# Substitutions in a minibinder directed at a DUF1330 protein

Target, a DUF1330 domain-containing protein from Sphingomonadaceae: MAAYLVGAIDVHDAAGYARYRAAAMPLIAALGDVELVSGDDNPLLFEGEAPANHLFILKFPSLDRARAFMESEDYGRCIPIRHASAHTRYIMAMRGPDEP

Starting design, an 81-residue minibinder: SKEEKELEELKKKAINALKMLLPFAGDVDPEEAEKMLKAIENAKSVEELKKIFDEIFDYLEEKYPDPEKQEMIKNFKKILQ

Predicted complex (target, then binder):
Amino acid sequence: MAAYLVGAIDVHDAAGYARYRAAAMPLIAALGDVELVSGDDNPLLFEGEAPANHLFILKFPSLDRARAFMESEDYGRCIPIRHASAHTRYIMAMRGPDEP
Amino acid sequence: SKEEKELEELKKKAINALKMLLPFAGDVDPEEAEKMLKAIENAKSVEELKKIFDEIFDYLEEKYPDPEKQEMIKNFKKILQ
């Protein structure tokens, strides 16, 4: 069952966060079956409080695959770069609806 | 055949990678993105596909000289080599 990794991140060092993207996104692409559903640096707020200034959604083939990636050594090397450039409000995974 | 499987796997990897790269690093017009993806789908050999990669990445590296975009483009290029 598909899982959606949802991130809400307050970027305060645009150049540093770009280095994080440059390190992390190729790792995601190399998985071959993970889709960038959306990434937005200025999401439109219709109601409530904005969760962050940058939101992203990644679709994984399963929750276990999302966990495996987030806990991987390769991604782990990216985490200090993210922490140096941004305040991570959350990165969490949720199951999507079952689809054929 | 072994060669046909290798070609299809490389195409699949390339299409997925470009779909991630183009919205964030390249800011490429949707019509140009479609042309790139279609060229990959239509490649008939690994050699032809690698030539298409060279053309795509030469275009992106020339169009987006910003250092942050250059770094992202080069890291994606390594995935497809």
């Amino acid at each position: 069952m598909a899982a959606y990794l949802v991130g809400a991140i307050d970027v305060h060092d645009a150049a540093g966060y770009a280095r994080y993207r440059a390190a992390a996104m190729p790792l995601i692409a190399a998985l071959g079956d993970v889709e960038l559903v959306s990434g937005d640096d200025n999401p439109l707020l219709f109601e409530g409080e904005a969760p962050a200034n940058h939101l992203f959604i990644l679709k994984f083939p399963s929750l276990d695959r999302a966990r495996a990636f987030m806990e991987s050594e390769d991604y782990g090397r990216c985490i200090p770069i993210r922490h140096a450039s941004a305040h991570t409000r959350y990165i969490m995974a949720m199951r999507g609806p079952d689809e054929p | 055949s072994k060669e046909e499987k290798e070609l299809e796997e490389l195409k699949k990897k390339a299409i997925n990678a470009l779909k991630m790269l183009l919205p964030f690093a390249g800011d490429v017009d949707p019509e140009e993105a479609e042309k790139m993806l279609k060229a990959i789908e239509n490649a008939k050999s690994v050699e032809e596909l690698k030539k298409i990669f060279d053309e795509i990445f030469d275009y992106l590296e020339e169009k987006y000289p910003d250092p942050e975009k250059q770094e992202m483009i080069k890291n994606f290029k390594k995935i497809l080599q």

The site lay mainly along an alanine-rich helical stretch of the target, from Ala14 to Ala30, and continued through loop residues Gly32 and Val34 to Leu36 on a strand. In the starting design, binder helix 4 lay against the helical stretch through Glu68, Glu71, Met72, Asn75, Phe76 and Ile79. Binder helix 1 placed Met20 and Phe24 on a nonpolar patch formed by target Met25, Ile28, Ala29 and Leu36, while its Asn16 hydrogen-bonded to the backbone of target Val34.

All structures and binding effects described here were computed, and none was measured. Each variant was made from, and compared with, the best design at that point, called the parent.

## Helix 4 along the target surface

The Glu68Arg and Ile79Val variant was predicted to bind about as strongly as the parent. Binder Glu68 had rested against target Ala15 and Ala18, whereas arginine only grazed Ala15. At binder position 79, valine kept the contact with target Pro26 and added Ala30. Either both positions tolerated the change or a loss at one offset a gain at the other. The starting design remained the parent.

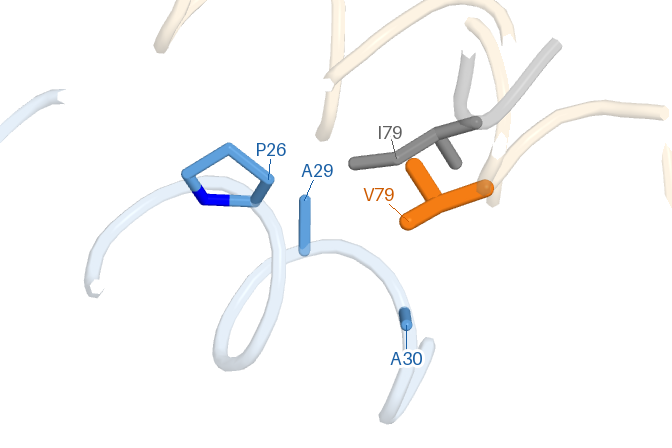
Ile79Val beside target Pro26, Ala29 and Ala30, with the old side chain in gray, the new one in orange and target residues in blue. Here and below, any dashes link polar atoms that lie close in one sampled model; only those that persist from model to model count as bonds in the text.

Relative to the parent, Met72Leu raised the predicted affinity. Methionine had lain against target Arg21 and Ala22; leucine kept Ala22 and met Met25 in place of Arg21. Leucine is shorter and less flexible, and it may have fitted this nonpolar part of the helix more snugly. Met72Leu was carried forward.

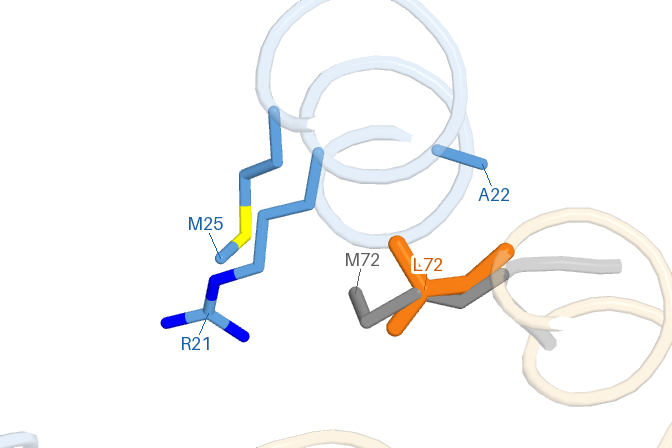
Met72Leu with target Arg21, Ala22 and Met25.

With Asn75Val, the modelled complex seemed much more loosely bound. Binder Asn75 had hydrogen-bonded to the backbone of target Ala22 and touched Pro26, and valine kept only the proline contact. Binder Glu71 also lost target Ala22, and binder Leu72 lost target Met25. A proline has no amide hydrogen to offer the carbonyl one turn earlier, so asparagine may have supplied a donor that the target helix lacked. The valine side chain cannot do this, and Asn75 was retained.

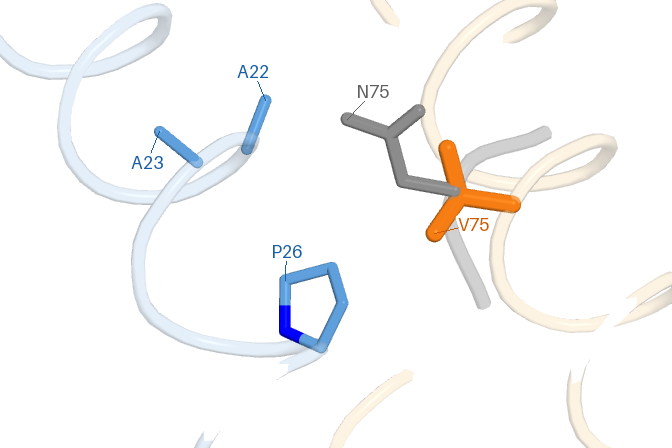
Asn75Val near target Ala22, Ala23 and Pro26.

## Helix 1 and the beginning of helix 4

Computed affinity following Met20Leu was essentially unchanged. Leucine preserved methionine's contacts with target Ile28, Ala29 and Leu36 and added Met25. Elsewhere, binder Pro23 reached target Leu36, while binder Leu72 lost target Met25. The nonpolar packing appeared to have been redistributed without net benefit, and the substitution was not kept.

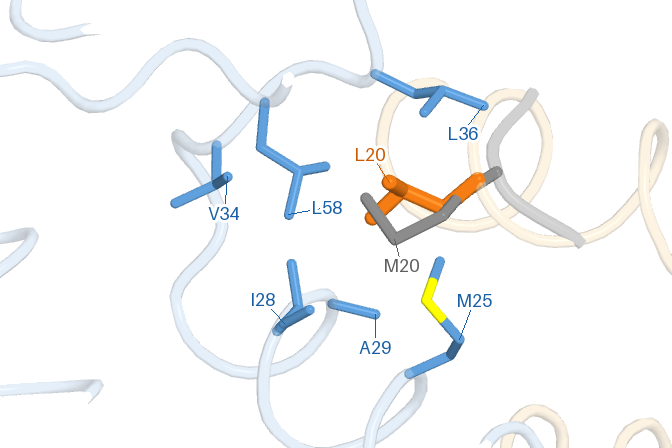
Met20Leu among target Met25, Ile28, Ala29, Val34, Leu36 and Leu58.

When Glu71Arg was assessed, its predicted binding roughly matched the parent's. Both the old and the new side chain lay against target Ala22. That contact probably relied on the aliphatic stem common to the two residues, which would explain why reversing the charge mattered so little. The binder kept Glu71.

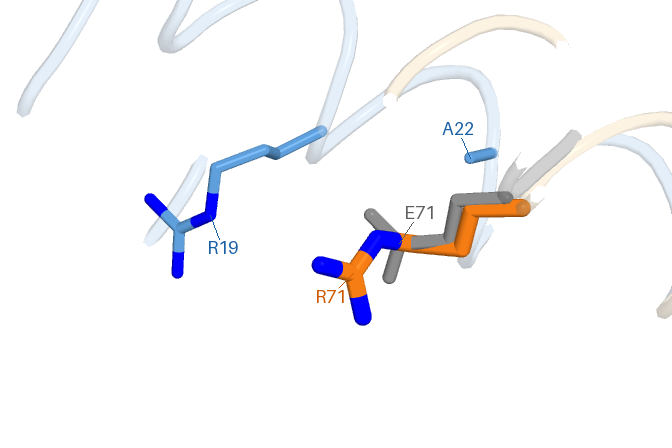
Glu71Arg beside target Arg19 and Ala22.

Against the same parent, Asn16His with Glu68Tyr lowered the predicted affinity. Histidine preserved the hydrogen bond to the backbone of target Val34 and added contacts with Ala29 and Gly32. Tyrosine spread over target Ala15, Ala18 and Arg19, where this parent's glutamate had met only Ala18. Binder Leu72, however, lost target Met25. The bulkier rings may have disturbed the seating of the binder despite their wider contacts, although neither could be blamed individually. Both were discarded.

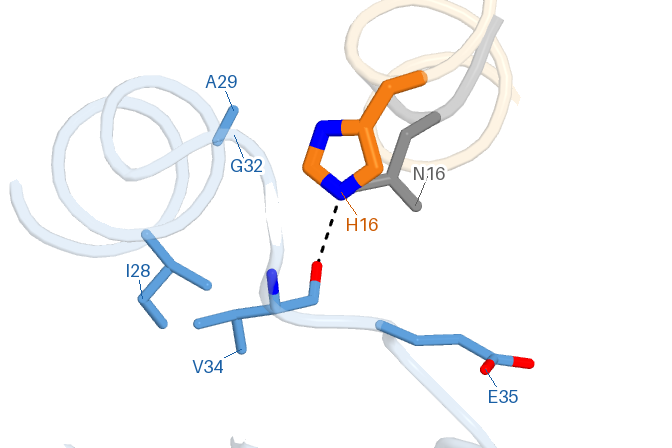
Asn16His with target Ile28, Ala29, Gly32, Val34 and Glu35.

## The surface around target Ala29

With Phe76Tyr, the complex was predicted to be more loosely bound. Tyrosine touched target Met25, Pro26 and Ala29 just as phenylalanine had, so the contacts did not explain the decline. One possibility is that the added hydroxyl was partly buried among nonpolar groups without a hydrogen-bond partner. The parent was retained.

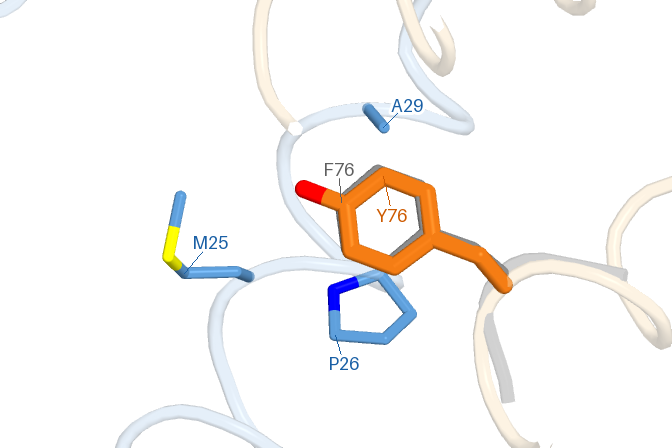
Phe76Tyr against target Met25, Pro26 and Ala29.

Predicted affinity following Ala17Asp turned out far lower. Binder Ala17 had made only glancing contact with target Ala29, and the variant could not be placed reliably on the target. Aspartate is larger and charged, and it probably could be neither accommodated nor hydrated so near a nonpolar surface. A lightly contacting position can thus still be sensitive to substitution. Alanine was kept.

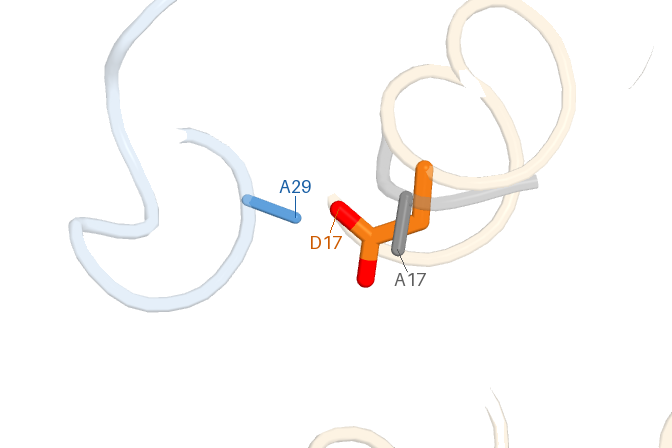
Ala17Asp next to target Ala29.

## The surface from target Ala15 to Pro26

The Glu71Asp variant was computed to bind about as strongly as the parent. Glutamate had rested on target Ala22, which the shorter aspartate only brushed. Together with the arginine result, this suggested that the contact from binder position 71 contributed little. The substitution was not adopted.

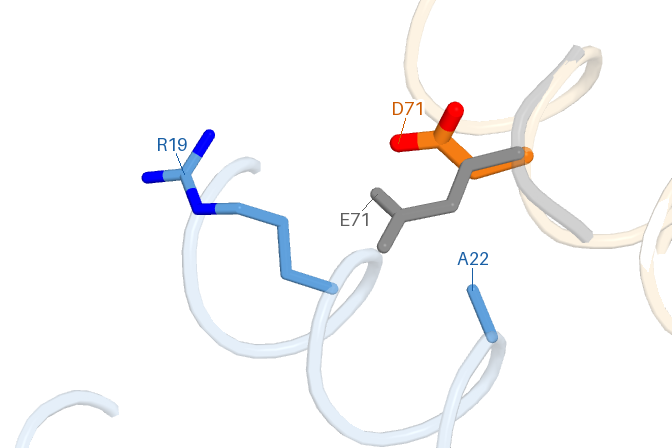
Glu71Asp beside target Arg19 and Ala22.

With the parent as the baseline, Leu72Ile sharply lowered the predicted affinity. Leucine had sat against target Ala22 and Met25, whereas the isoleucine variant gave no dependable binding geometry. The two residues are isomers, so shape was a likelier cause than size or polarity. Isoleucine branches next to the backbone, which restricts its conformations in a helix and may have crowded the interface. Leucine was retained.

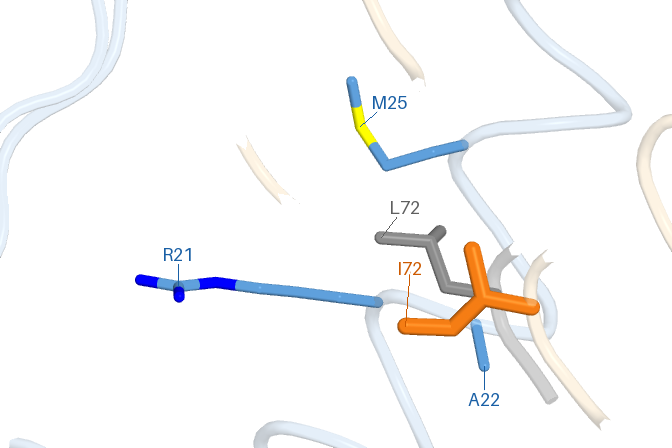
Leu72Ile with target Arg21, Ala22 and Met25.

With Ile52Leu and Leu72Met, the modelled complex seemed less tightly bound. Binder position 52, in helix 3, had no persistent contact with the target as either residue. Methionine at binder position 72 returned to target Arg21 and Ala22 and gave up Met25. Because this reversed the earlier favorable substitution, it was the likely cause, although an effect of Ile52Leu could not be excluded. Neither was kept.

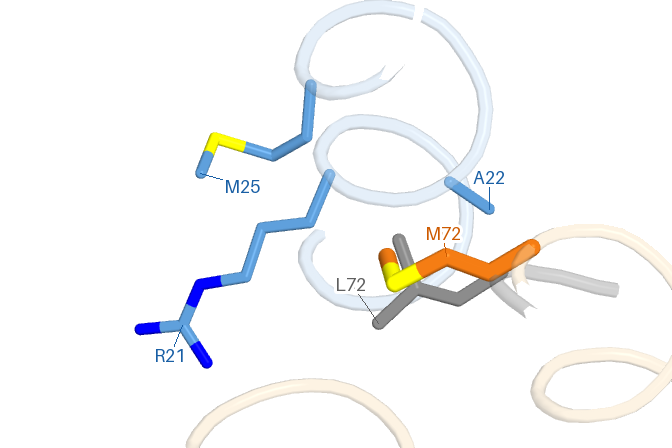
Leu72Met near target Arg21, Ala22 and Met25.

Computed affinity after Glu68Ile and Phe76Val came out lower. Isoleucine extended the reach of binder position 68 from target Ala18 to Ala15 and Arg19 as well. Valine only skimmed target Pro26, where phenylalanine had covered Met25, Pro26 and Ala29. Loss of that nonpolar coverage was a plausible cause, but the two substitutions were not tested apart. The parent stayed in place.

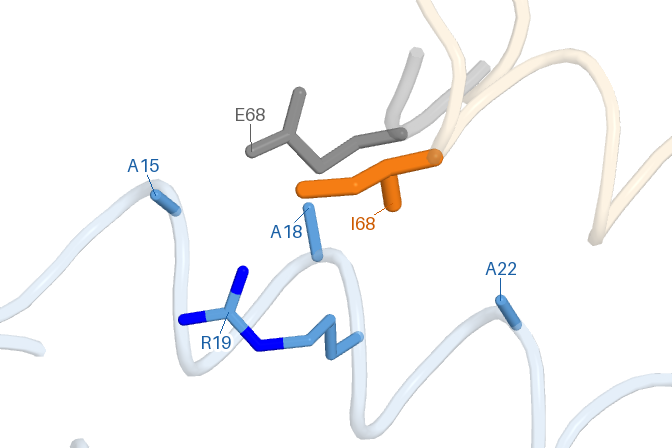
Glu68Ile with target Ala15, Ala18, Arg19 and Ala22.

The variant combining Phe24Met and Glu71Gly was predicted to bind far less strongly than the parent. Methionine kept phenylalanine's contacts with target Arg21 and Met25 but lost Leu36, and glycine gave up glutamate's contact with target Ala22. Binder Glu68 also parted from target Ala18, and binder Leu72 from target Met25. Removing the aromatic ring may have loosened the packing, and glycine may have destabilized helix 4 in a way that arginine and aspartate had not. The effects could not be separated, and both substitutions were dropped.

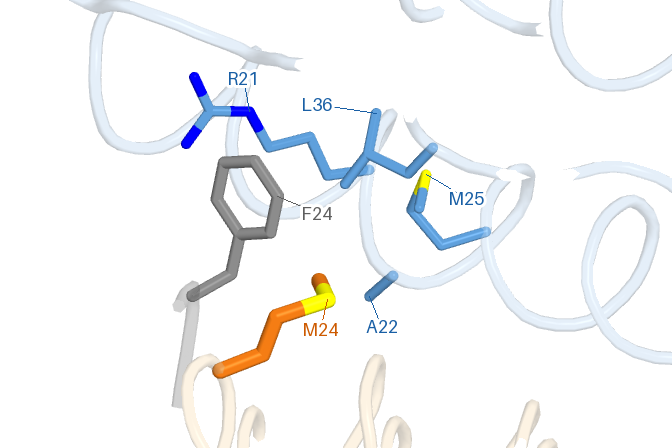
Phe24Met among target Arg21, Ala22, Met25 and Leu36.

## From target Met25 to the adjoining loop

Compared with the parent, Phe76Met raised the predicted affinity. Methionine covered target Met25, Pro26 and Ala29 as phenylalanine had, and binder Lys13 gained a contact with target Ala30. A flexible side chain, longer than valine and without tyrosine's hydroxyl, may have conformed better to this patch and let helix 1 settle against the target. Phe76Met was carried forward alongside Met72Leu.

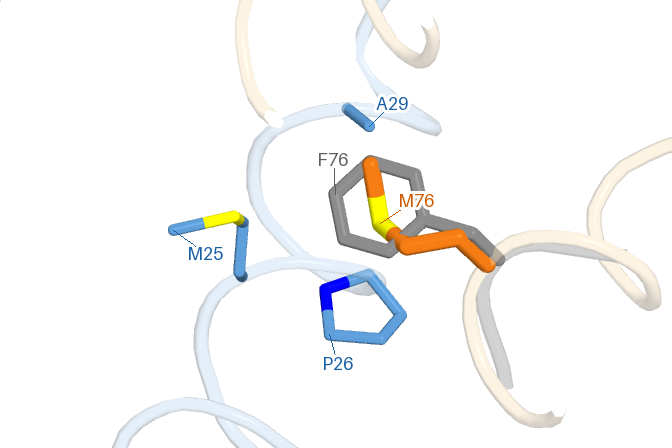
Phe76Met against target Met25, Pro26 and Ala29.

With Lys13Gln and Asn16Ser, the modelled complex seemed more tightly bound. Glutamine kept lysine's contact with target Ala30 and added a hydrogen bond to its backbone. Serine gave up asparagine's hydrogen bond to target Val34 and lay against Ala29 instead. In helix 4, binder Leu72 gained target Pro26 and binder Ile79 gained target Ala29. Relocating the hydrogen bond while shrinking position 16 may have seated both helices better, but the benefit could be assigned only to the pair. Both entered the parent.

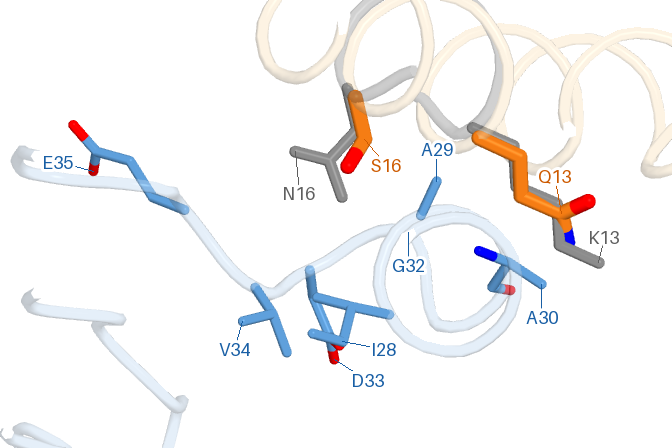
Asn16Ser and Lys13Gln with target Ile28, Ala29, Ala30 and Gly32 through Glu35.

Predicted affinity following Lys12Tyr and Asn75Trp was far lower. Binder Lys12 had touched target Gly32, and binder Asn75 had hydrogen-bonded to the backbone of target Ala22 while resting on Pro26. The variant's placement was too uncertain for new contacts to be assigned. Tryptophan probably could not reproduce asparagine's bond in the available space, consistent with the valine result, though Lys12Tyr may also have contributed. Neither was retained.

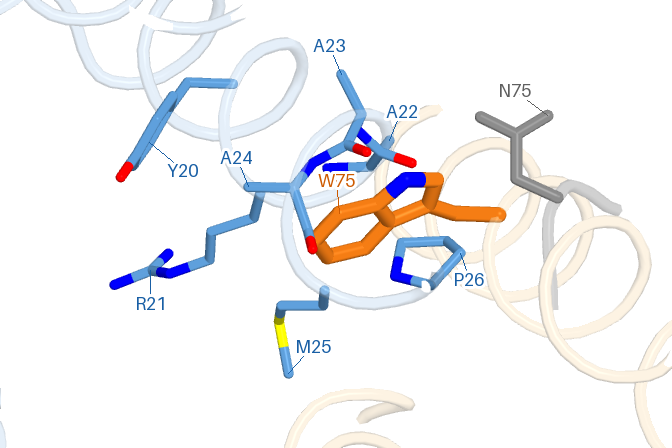
Asn75Trp, with the variant laid onto the earlier design's pose, beside target Tyr20 through Pro26.

## Binder position 20 and the supporting helices

The Met20Leu and Ile52Val variant was predicted to bind about as well as the parent. Leucine kept methionine's contacts with target Met25, Ile28 and Ala29 and added Leu36, which binder Pro23 also reached. Meanwhile, binder Leu72 and Asn75 lost their packing against target Pro26, so gains and losses may have cancelled. Binder position 52 made no lasting contact before or after. The parent was unchanged.

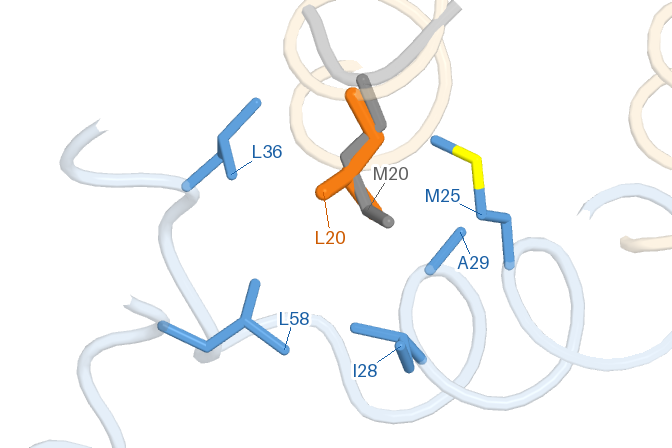
Met20Leu among target Met25, Ile28, Ala29, Leu36 and Leu58.

Tyr59Glu kept the computed affinity near the parent's baseline. Neither side chain at this position in binder helix 3 engaged the target consistently, which probably explained why exchanging an aromatic ring for a charge had so little effect. The substitution was not carried forward.

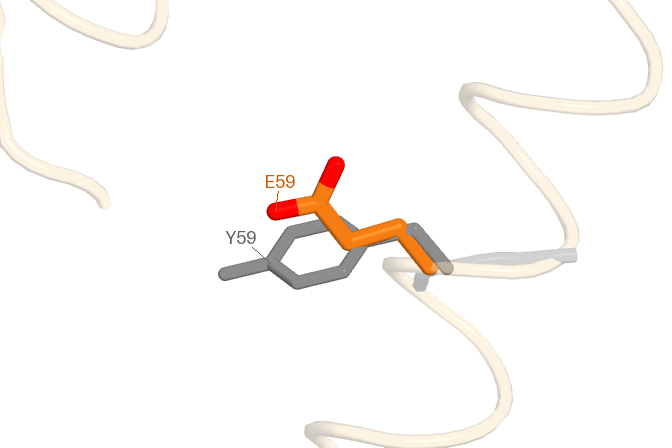
Tyr59Glu, with no target residue close enough to be drawn.

With Met20Leu and Ala33Val, the modelled complex seemed about as tightly bound as before. Leucine held on to target Ile28 and Ala29 but lost Met25, and binder Leu72 lost target Pro26. Binder position 33, in helix 2, formed no stable contact with the target as alanine or valine. The lost contacts carried no evident cost, in keeping with the other variants containing Met20Leu, whose packing also shifted without consequence. Neither substitution was adopted.

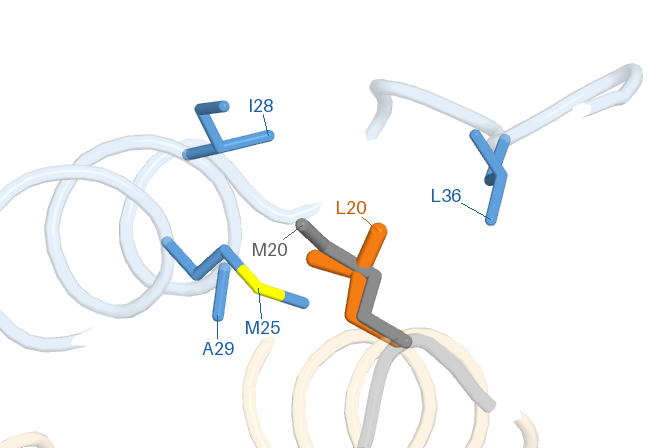
Met20Leu with target Met25, Ile28, Ala29 and Leu36.

## The assembled interface

Best design overall: SKEEKELEELKKQAISALKMLLPFAGDVDPEEAEKMLKAIENAKSVEELKKIFDEIFDYLEEKYPDPEKQELIKNMKKILQ

This design combined Lys13Gln, Asn16Ser, Met72Leu and Phe76Met. It was predicted to bind far more strongly than the starting design, and its interface was modelled with confidence.

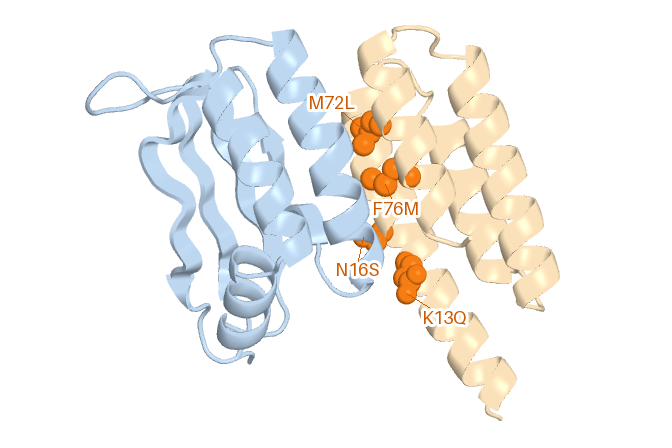
The whole final complex, with the target in pale blue, the binder in pale orange and the side chains that differ from the start as orange spheres.

The predictions favored closely fitted nonpolar side chains over target Ala22, Met25, Pro26, Ile28 and Ala29, together with hydrogen bonds to the target backbone. On binder helix 4, this meant leucine at 72, asparagine at 75 to bond with target Ala22, and methionine at 76, with Ile79 alongside. On binder helix 1, they favored Gln13, bonded to target Ala30, in combination with a small Ser16, as well as alanine at 17 and either methionine or leucine at 20. Binder Phe24 appeared worth keeping, although it was replaced only as part of a pair. Binder position 71 accepted either charge, and no variant altering helix 2 or 3 brought a gain.

The predictions most strongly disfavored aspartate at binder position 17 and the beta-branched residues isoleucine at 72 and valine at 75. Tyrosine at 76 carried a smaller penalty. Paired substitutions gave less certain warnings against tyrosine at 12, histidine at 16, tyrosine or isoleucine at 68, glycine at 71, tryptophan at 75 and valine at 76. On this alanine-rich surface, the predictions appeared to reward side-chain fit and well-placed backbone hydrogen bonds more than added bulk.